The target is a polymerase beta nucleotidyltransferase domain-containing protein from the Parcubacteria group.

Target sequence: MFAEEMKLKIAEIAEKHGLDLVVLFGSSARGTHRAGSDIDIAVFSKHLADISLVAEEIASAIGRNDVEVADLSHASSYLMRAVAEDGIVLFESQNDFFEEWKIYARNVWFDTARLRARQKHALKSWARNYETKNA

Starting minibinder: SPAAKKIRRMMNSIDEAVGEGASDDEITELILNLMEELGKVGDSLADLKKAALKALAKIIRDNLKD

A model of the two together, with the target as the first chain:
Amino acid sequence: MFAEEMKLKIAEIAEKHGLDLVVLFGSSARGTHRAGSDIDIAVFSKHLADISLVAEEIASAIGRNDVEVADLSHASSYLMRAVAEDGIVLFESQNDFFEEWKIYARNVWFDTARLRARQKHALKSWARNYETKNA
Amino acid sequence: SPAAKKIRRMMNSIDEAVGEGASDDEITELILNLMEELGKVGDSLADLKKAALKALAKIIRDNLKD
Repeated sequence: MFAEEMKLKIAEIAEKHGLDLVVLFGSSARGTHRAGSDIDIAVFSKHLADISLVAEEIASAIGRNDVEVADLSHASSYLMRAVAEDGIVLFESQNDFFEEWKIYARNVWFDTARLRARQKHALKSWARNYETKNA
Repeated sequence: SPAAKKIRRMMNSIDEAVGEGASDDEITELILNLMEELGKVGDSLADLKKAALKALAKIIRDNLKD
């Protein structure tokens, strides 16, 4: 999916904006969906100033107008897990940056397990009440 | 409308995830995102919101296990 020339352009964009990671994720990375699916890109930087400009430049570099860019420095534990499980590295500022980031993402996932259980329980409680009230 | 199109797309994504056997964690995240968007809609989309909430309650009952 990503030719060598596209990866070189992505590297230039990453260096310009101080990105440490650019990762393809979602259905495009899994190879499971084509029709109507956006291309999901995740980026990481300590000091990202303009995610909209980054998204615009990445879309131009790959010749698509259906690119969604997510900022990993402000991502939910769910988004971090999705990127860690399915992600394909397009750029990393140092060898093994993504592997180290995945270790961090796993630790966040373990640390948030109690919160996620409470969210699921709240949804189940809401659904029971909704069906009782509207039955 | 753009809001209605977004809501329908998000409902389809949840249905796809369920059909593909997604984990409870993945389904929970998708549902929470849609509920946040439904909280933003005004009265012009009240029928769509009602239909979406009814569908979400069923999905939660049928798919999210303890």

All structures and binding effects described here are computed predictions, not measurements.

## Design 1: helices 1 and 2

For this binder, E16->R, D24->E, D25->F and T28->I together are predicted to help binding greatly. Position 16, previously without a steady partner, reaches target G36 and S37, while E24 keeps the salt bridge to target K120. F25 gives up contact with target Y78 and a salt bridge to R116, lying against target R81 and W109. I28 shifts from target L123 to Y78, and the binder's G19 and E20 gain hydrogen bonds.

Nonpolar side chains plausibly suit the target's aromatic rings, but no single mutation can take the credit. This design becomes the reference, on which further mutations are made.

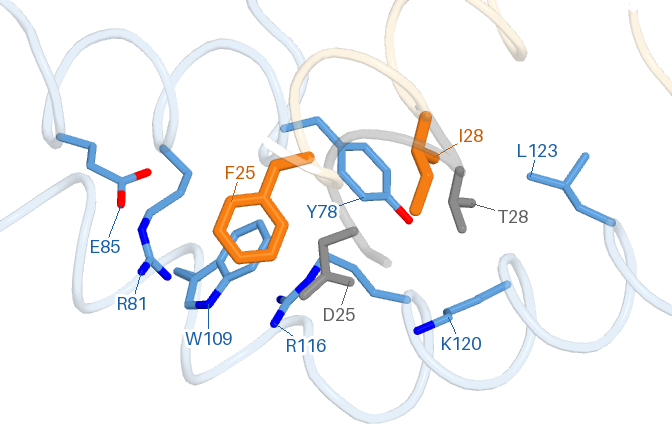
D25->F and T28->I near target Y78, R81 and W109, with old side chains in gray, new ones in orange and target residues in blue. In every panel, a dashed line is a polar contact in that particular model; the description keeps to bonds found in a majority of the models.

## Design 2: methionine and tryptophan

The pair I31->M and L53->W appears detrimental to predicted binding. I31 rests against target L123, which methionine only grazes, and the binder's L32 loses that contact too. W53 meets the same target residues as leucine, W126 and Y130, so its bulk brings no new partner. Looser packing around target L123 may be the cost. The reference stays.

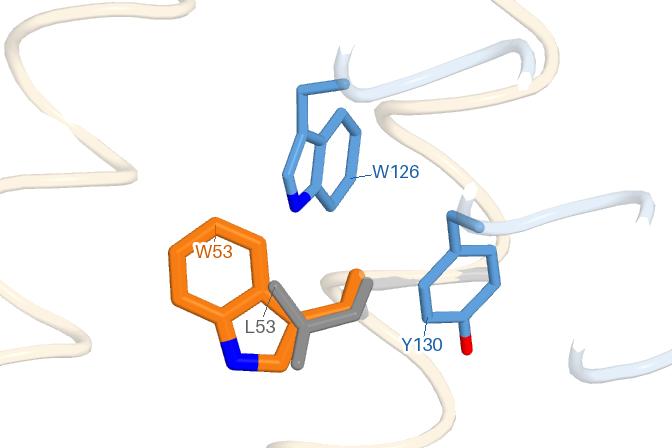
L53->W beside target W126 and Y130.

## Design 3: acids at 25 and 53

In terms of modelled binding, F25->D with L53->E makes the binder inferior to the reference. D25 stays on target W109, touches Y78 and forms a salt bridge with R81. E53 remains against target W126 and Y130, where a charge probably suits the rings less well than leucine does, though the two effects cannot be separated. Neither mutation is kept.

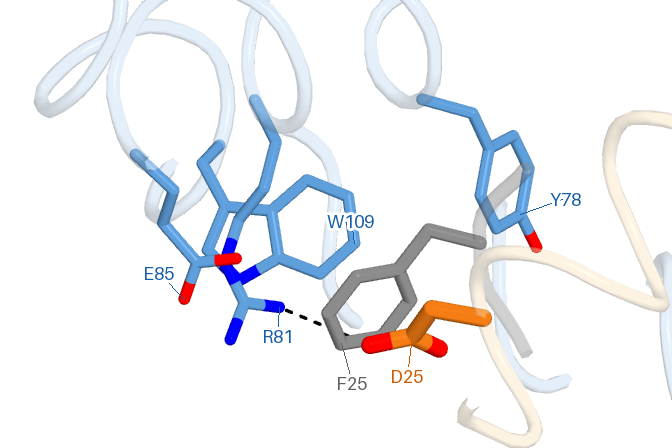
F25->D among target Y78, R81 and W109.

## Design 4: mutations along the chain

Per the predictions, combining N12->A, E29->S, K54->D and L64->F severely compromises binding. Position 12 has no steady partner either way. S29 loses the hydrogen bond to target S76, while D54 gains hydrogen bonds to target Y130. L64 nestles against target K120, L123 and K124, but phenylalanine loses L123 and the backbone hydrogen bond to K124. A rigid ring may fit this spot poorly. The set is dropped.

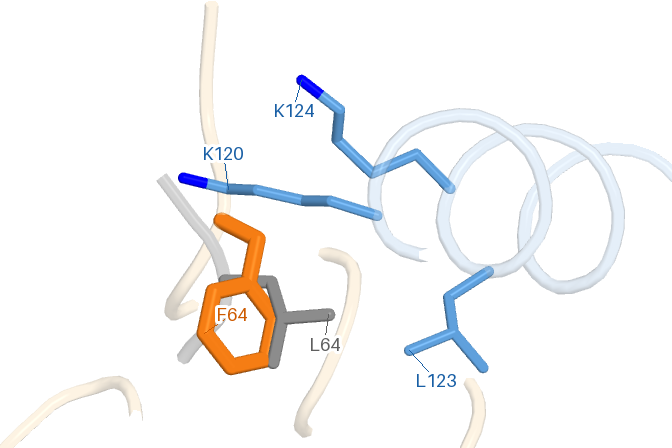
L64->F beside target K120, L123 and K124.

## Design 5: two starting residues return

Here's what E24->D and F25->D do to this binder: they lower its predicted affinity. D24 still pairs with target K120, and D25 trades target R81 for Y78 while keeping W109. Farther away, the binder's G19 and E20 lose their hydrogen bonds to target R34 and S27, suggesting that the pair changes how helix 1 sits. The reference is unchanged.

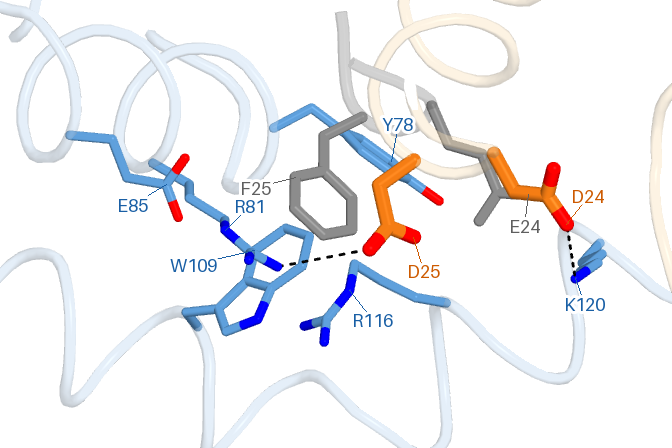
F25->D and E24->D near target Y78, R81, W109 and K120.

## Design 6: lysine and glycine

For this binder, R9->K with E29->G is predicted to help binding. R9 has no steady contact, whereas K9 forms a salt bridge with target E68. G29 gives up the hydrogen bond to target S76 and most contact with Y78, yet the binder's I28 and L32 gain target K120 and Q119, respectively. The new charge pair may help, or removing a side chain may let helix 2 settle differently. Both mutations carry forward into the new reference.

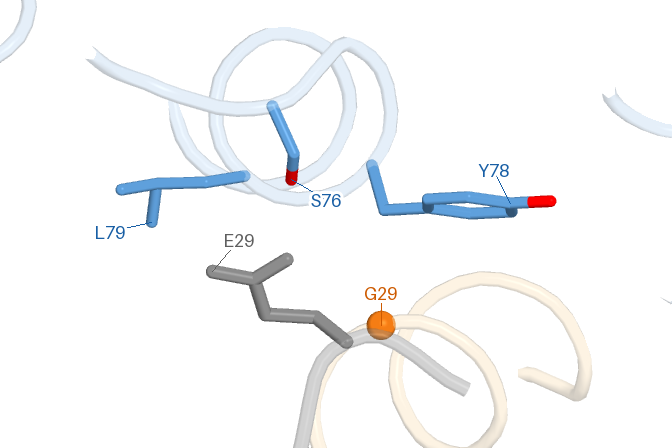
E29->G near target S76, Y78 and L79.

## Design 7: helix 3 and the tail

The combination of L53->M, L56->S, R61->P and L64->Y appears highly detrimental to predicted binding. The variant cannot be placed reliably on the target, so its contacts are unknown. In the reference, these leucines cover target W126, Y130 and the area around L123, while R61 pairs with target E131. Serine removes nonpolar surface and proline tends to break helices, so either could contribute. None is kept.

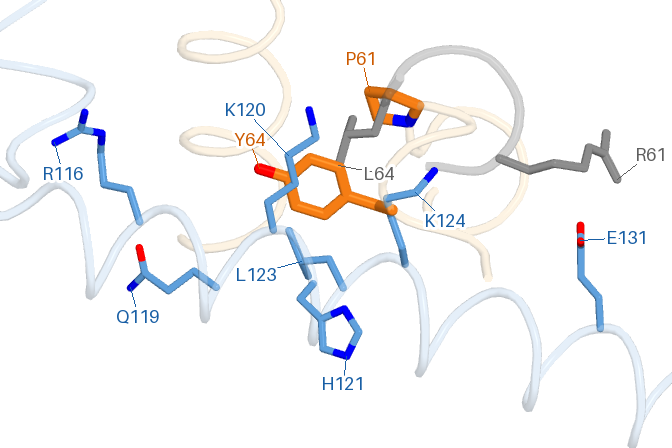
L64->Y and R61->P, laid onto the reference's pose, near target K120, L123, K124 and E131.

## Design 8: smaller side chains

For binding the target, K9->S, E20->A, I28->V and I60->S are expected to leave the binder inferior to the reference. S9 loses the salt bridge to target E68, A20 lets go of target S27, R34 and S37, and V28 keeps target Y78 but not K120. I60 sits among target L123, K124, W126 and A127, a patch that serine only brushes. Every position sheds contacts, so the cost may be shared. The reference stands.

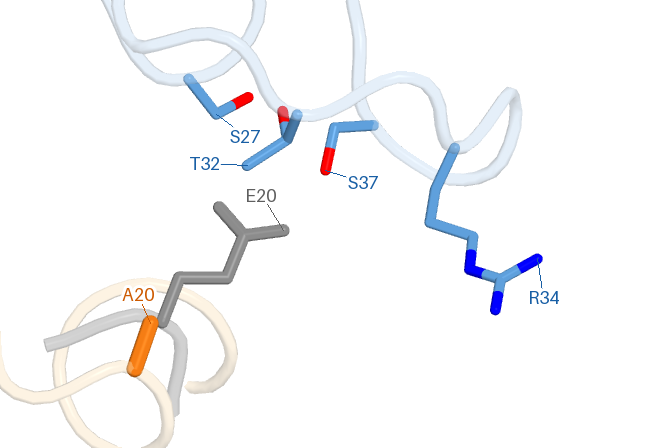
E20->A near target S27, R34 and S37.

## Design 9: nonpolar replacements

Per the modelling, F25->I, M35->F, K54->V and D66->L together sharply compromise binding. I25 adds target Y78 and R81, F35 and V54 keep their positions' partners, and L66 gains packing and a backbone hydrogen bond at target K124. These local contacts do not explain the result. The cause may lie elsewhere: binder K9 loses its salt bridge, and binder E26 approaches the like-charged target D40. The mutations are discarded.

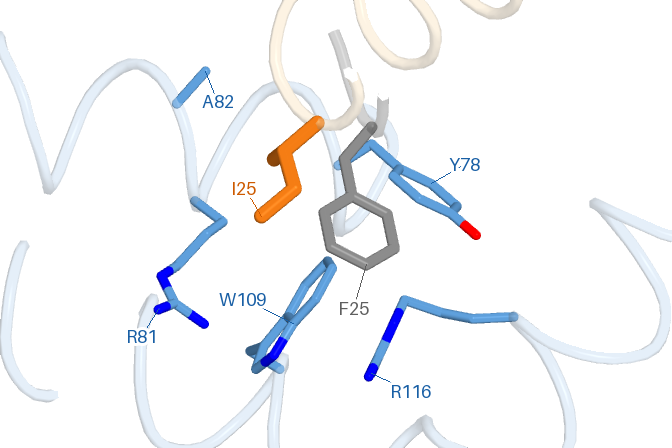
F25->I among target Y78, R81 and W109.

## Design 10: positions 25 and 57

Here's what F25->L and A57->K do: they lower predicted affinity substantially. L25 keeps the contact with target W109. A57 fits against target W126, A127, Y130 and E131, and lysine loses E131. The binder's K54, R61 and L64 also lose packing, which suggests that a long side chain at 57 pushes helix 3 out of position. Neither mutation is retained.

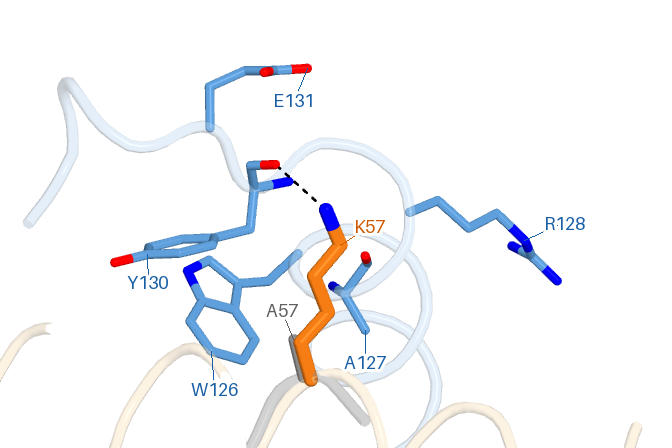
A57->K beside target W126, A127, Y130 and E131.

## Design 11: isoleucine and histidine

For this binder, M35->I with L64->H is predicted to hinder binding severely. No dependable bound structure emerges, leaving only the old contacts as a guide: M35 touches target L123 and W126, and L64 also touches target L123. A branched residue at 35 and a more polar one at 64 may disturb this shared patch. The reference remains.

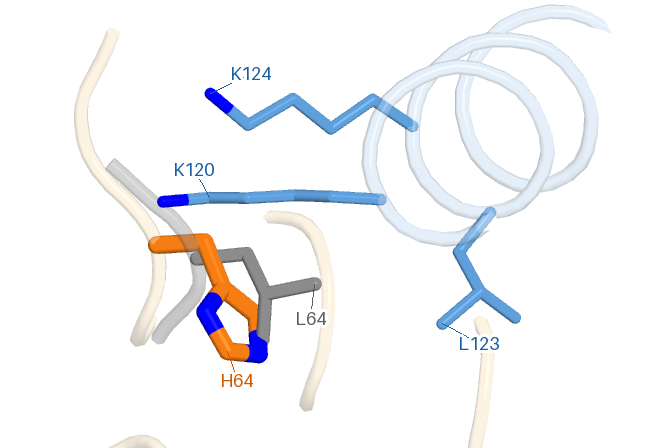
L64->H near target K120, L123 and K124.

## Design 12: acids at 25 and 51

F25->D with A51->E appears inconsequential for predicted binding. Aspartate touches target W109 just as phenylalanine does, and position 51 has no steady contact before or after. This reference therefore seems not to need a ring at 25. The losses in designs 3 and 5 may reflect the accompanying mutations or the earlier reference. With no clear gain, the pair is not adopted.

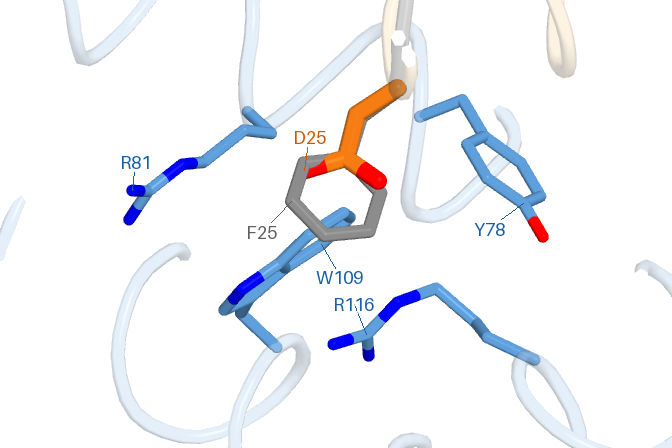
F25->D near target Y78, R81, W109 and R116.

## Design 13: helix by helix

In terms of computed binding, R16->T, M35->I, L53->F and R61->M put the binder behind the reference. T16 loses the hydrogen bond to the backbone of target G36. I35 leaves target W126 and scarcely reaches L123, while F53 keeps leucine's partners. M61 spreads over target A127, R128 and E131 but cannot form a salt bridge. Lost polar pairing and thinner packing could both matter, and the set is dropped.

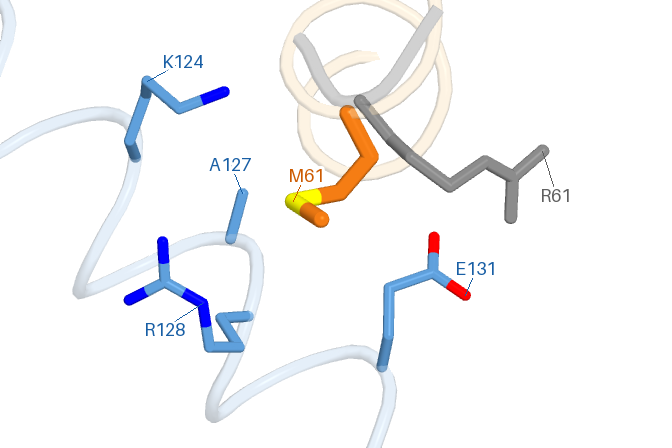
R61->M beside target A127, R128 and E131.

## Design 14: more negative charge

Per the predictions, R16->E, F25->D, E26->D and K54->D together are about neutral for binding. E16 hydrogen-bonds to target S37 in place of G36, and D25 stays on target W109. D26 moves its salt bridge from target R30 to R81, though near the like-charged E85. D54 adds a hydrogen bond to target Y130. These positions seem adaptable, perhaps because alternative polar partners lie close by. The reference is retained.

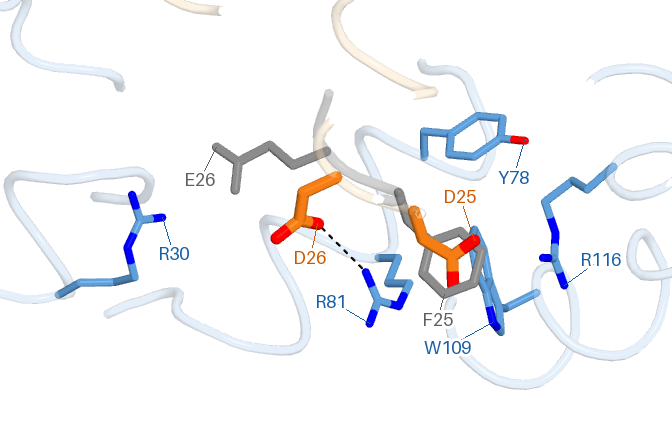
F25->D and E26->D near target R30, R81 and W109.

## Design 15: tyrosines, lysine and methionine

Here's what R16->K, I28->Y, K50->Y and L64->M do to this binder: they greatly reduce its expected affinity. K16 gains a salt bridge to target D38, Y28 adds target L123, and Y50 stays peripheral. However, M64 keeps only the backbone hydrogen bond to target K124, and the binder's I31 and L32 lose target L123. The bulky Y28 may displace its neighbours while the tail loses its grip. Nothing carries forward.

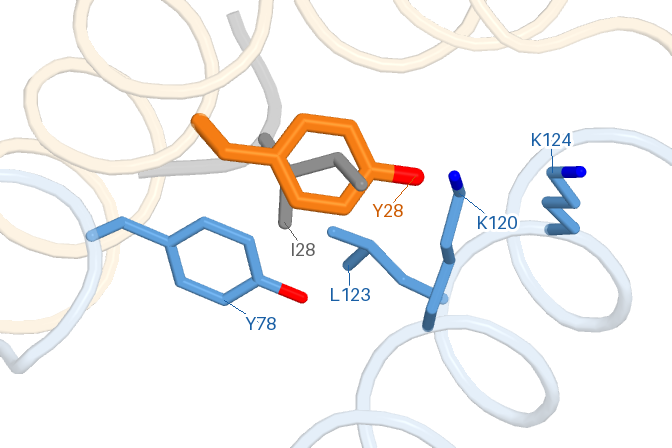
I28->Y among target Y78, K120 and L123.

## Design 16: two glutamines

For this binder, E26->Q with L64->Q is predicted to hinder binding greatly. Q26 exchanges the salt bridge with target R30 for a hydrogen bond to target D40. Q64 still touches target K124 but loses K120, L123 and the backbone hydrogen bond. A polar amide is probably a poor substitute for leucine here, although the lost charge pair may also count. Neither mutation is kept.

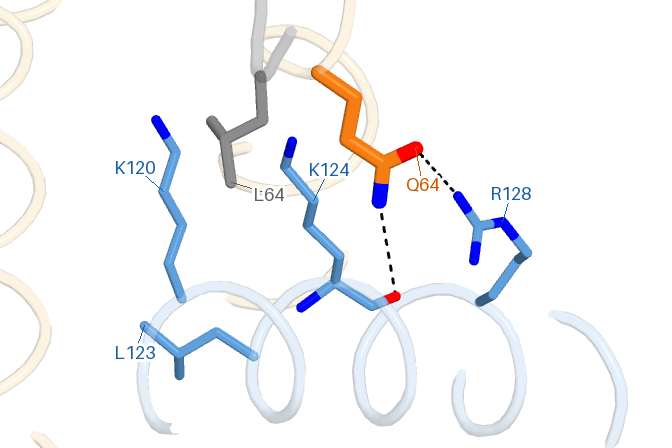
L64->Q beside target K120, L123 and K124.

## What the target asks of a binder

The best design overall is design 6, predicted to bind far better than the start. It carries R9->K, E16->R, D24->E, D25->F, T28->I and E29->G.

Final sequence: SPAAKKIRKMMNSIDRAVGEGASEFEIIGLILNLMEELGKVGDSLADLKKAALKALAKIIRDNLKD

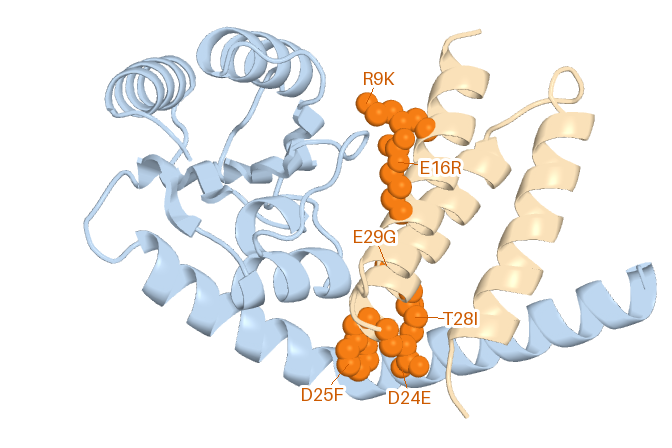
The final complex, with the target in pale blue, the binder in pale orange and side chains that differ from the start as orange spheres.

Because mutations always come in groups, the lessons for individual positions are inferences. The predictions favor a closely fitted nonpolar face, made of binder I28, I31, L32, M35, L53, L56, A57, I60 and L64, against target Y78 and the helix bearing L123, W126 and Y130. Leucine at 64 has the most consistent support, since every design replacing it fares far worse. Designs replacing M35 or L53 also lose ground, and position 57 seems best kept small.

Around that face, the predictions favor complementary charges: binder K9 with target E68, an acid at 24 with target K120, an acid at 26 with target R30 or R81, and binder R61 with target E131. Binder E20 and a long polar residue at 16 hold the target loop around S37. Binder positions 16, 25 and 54 can accept acids in some combinations, and glycine serves at 29.

The mutations to avoid are those that shrink, crowd or add polarity to the nonpolar face, or put proline in helix 3. New contacts at a mutated position are not enough when the binder loses established ones elsewhere.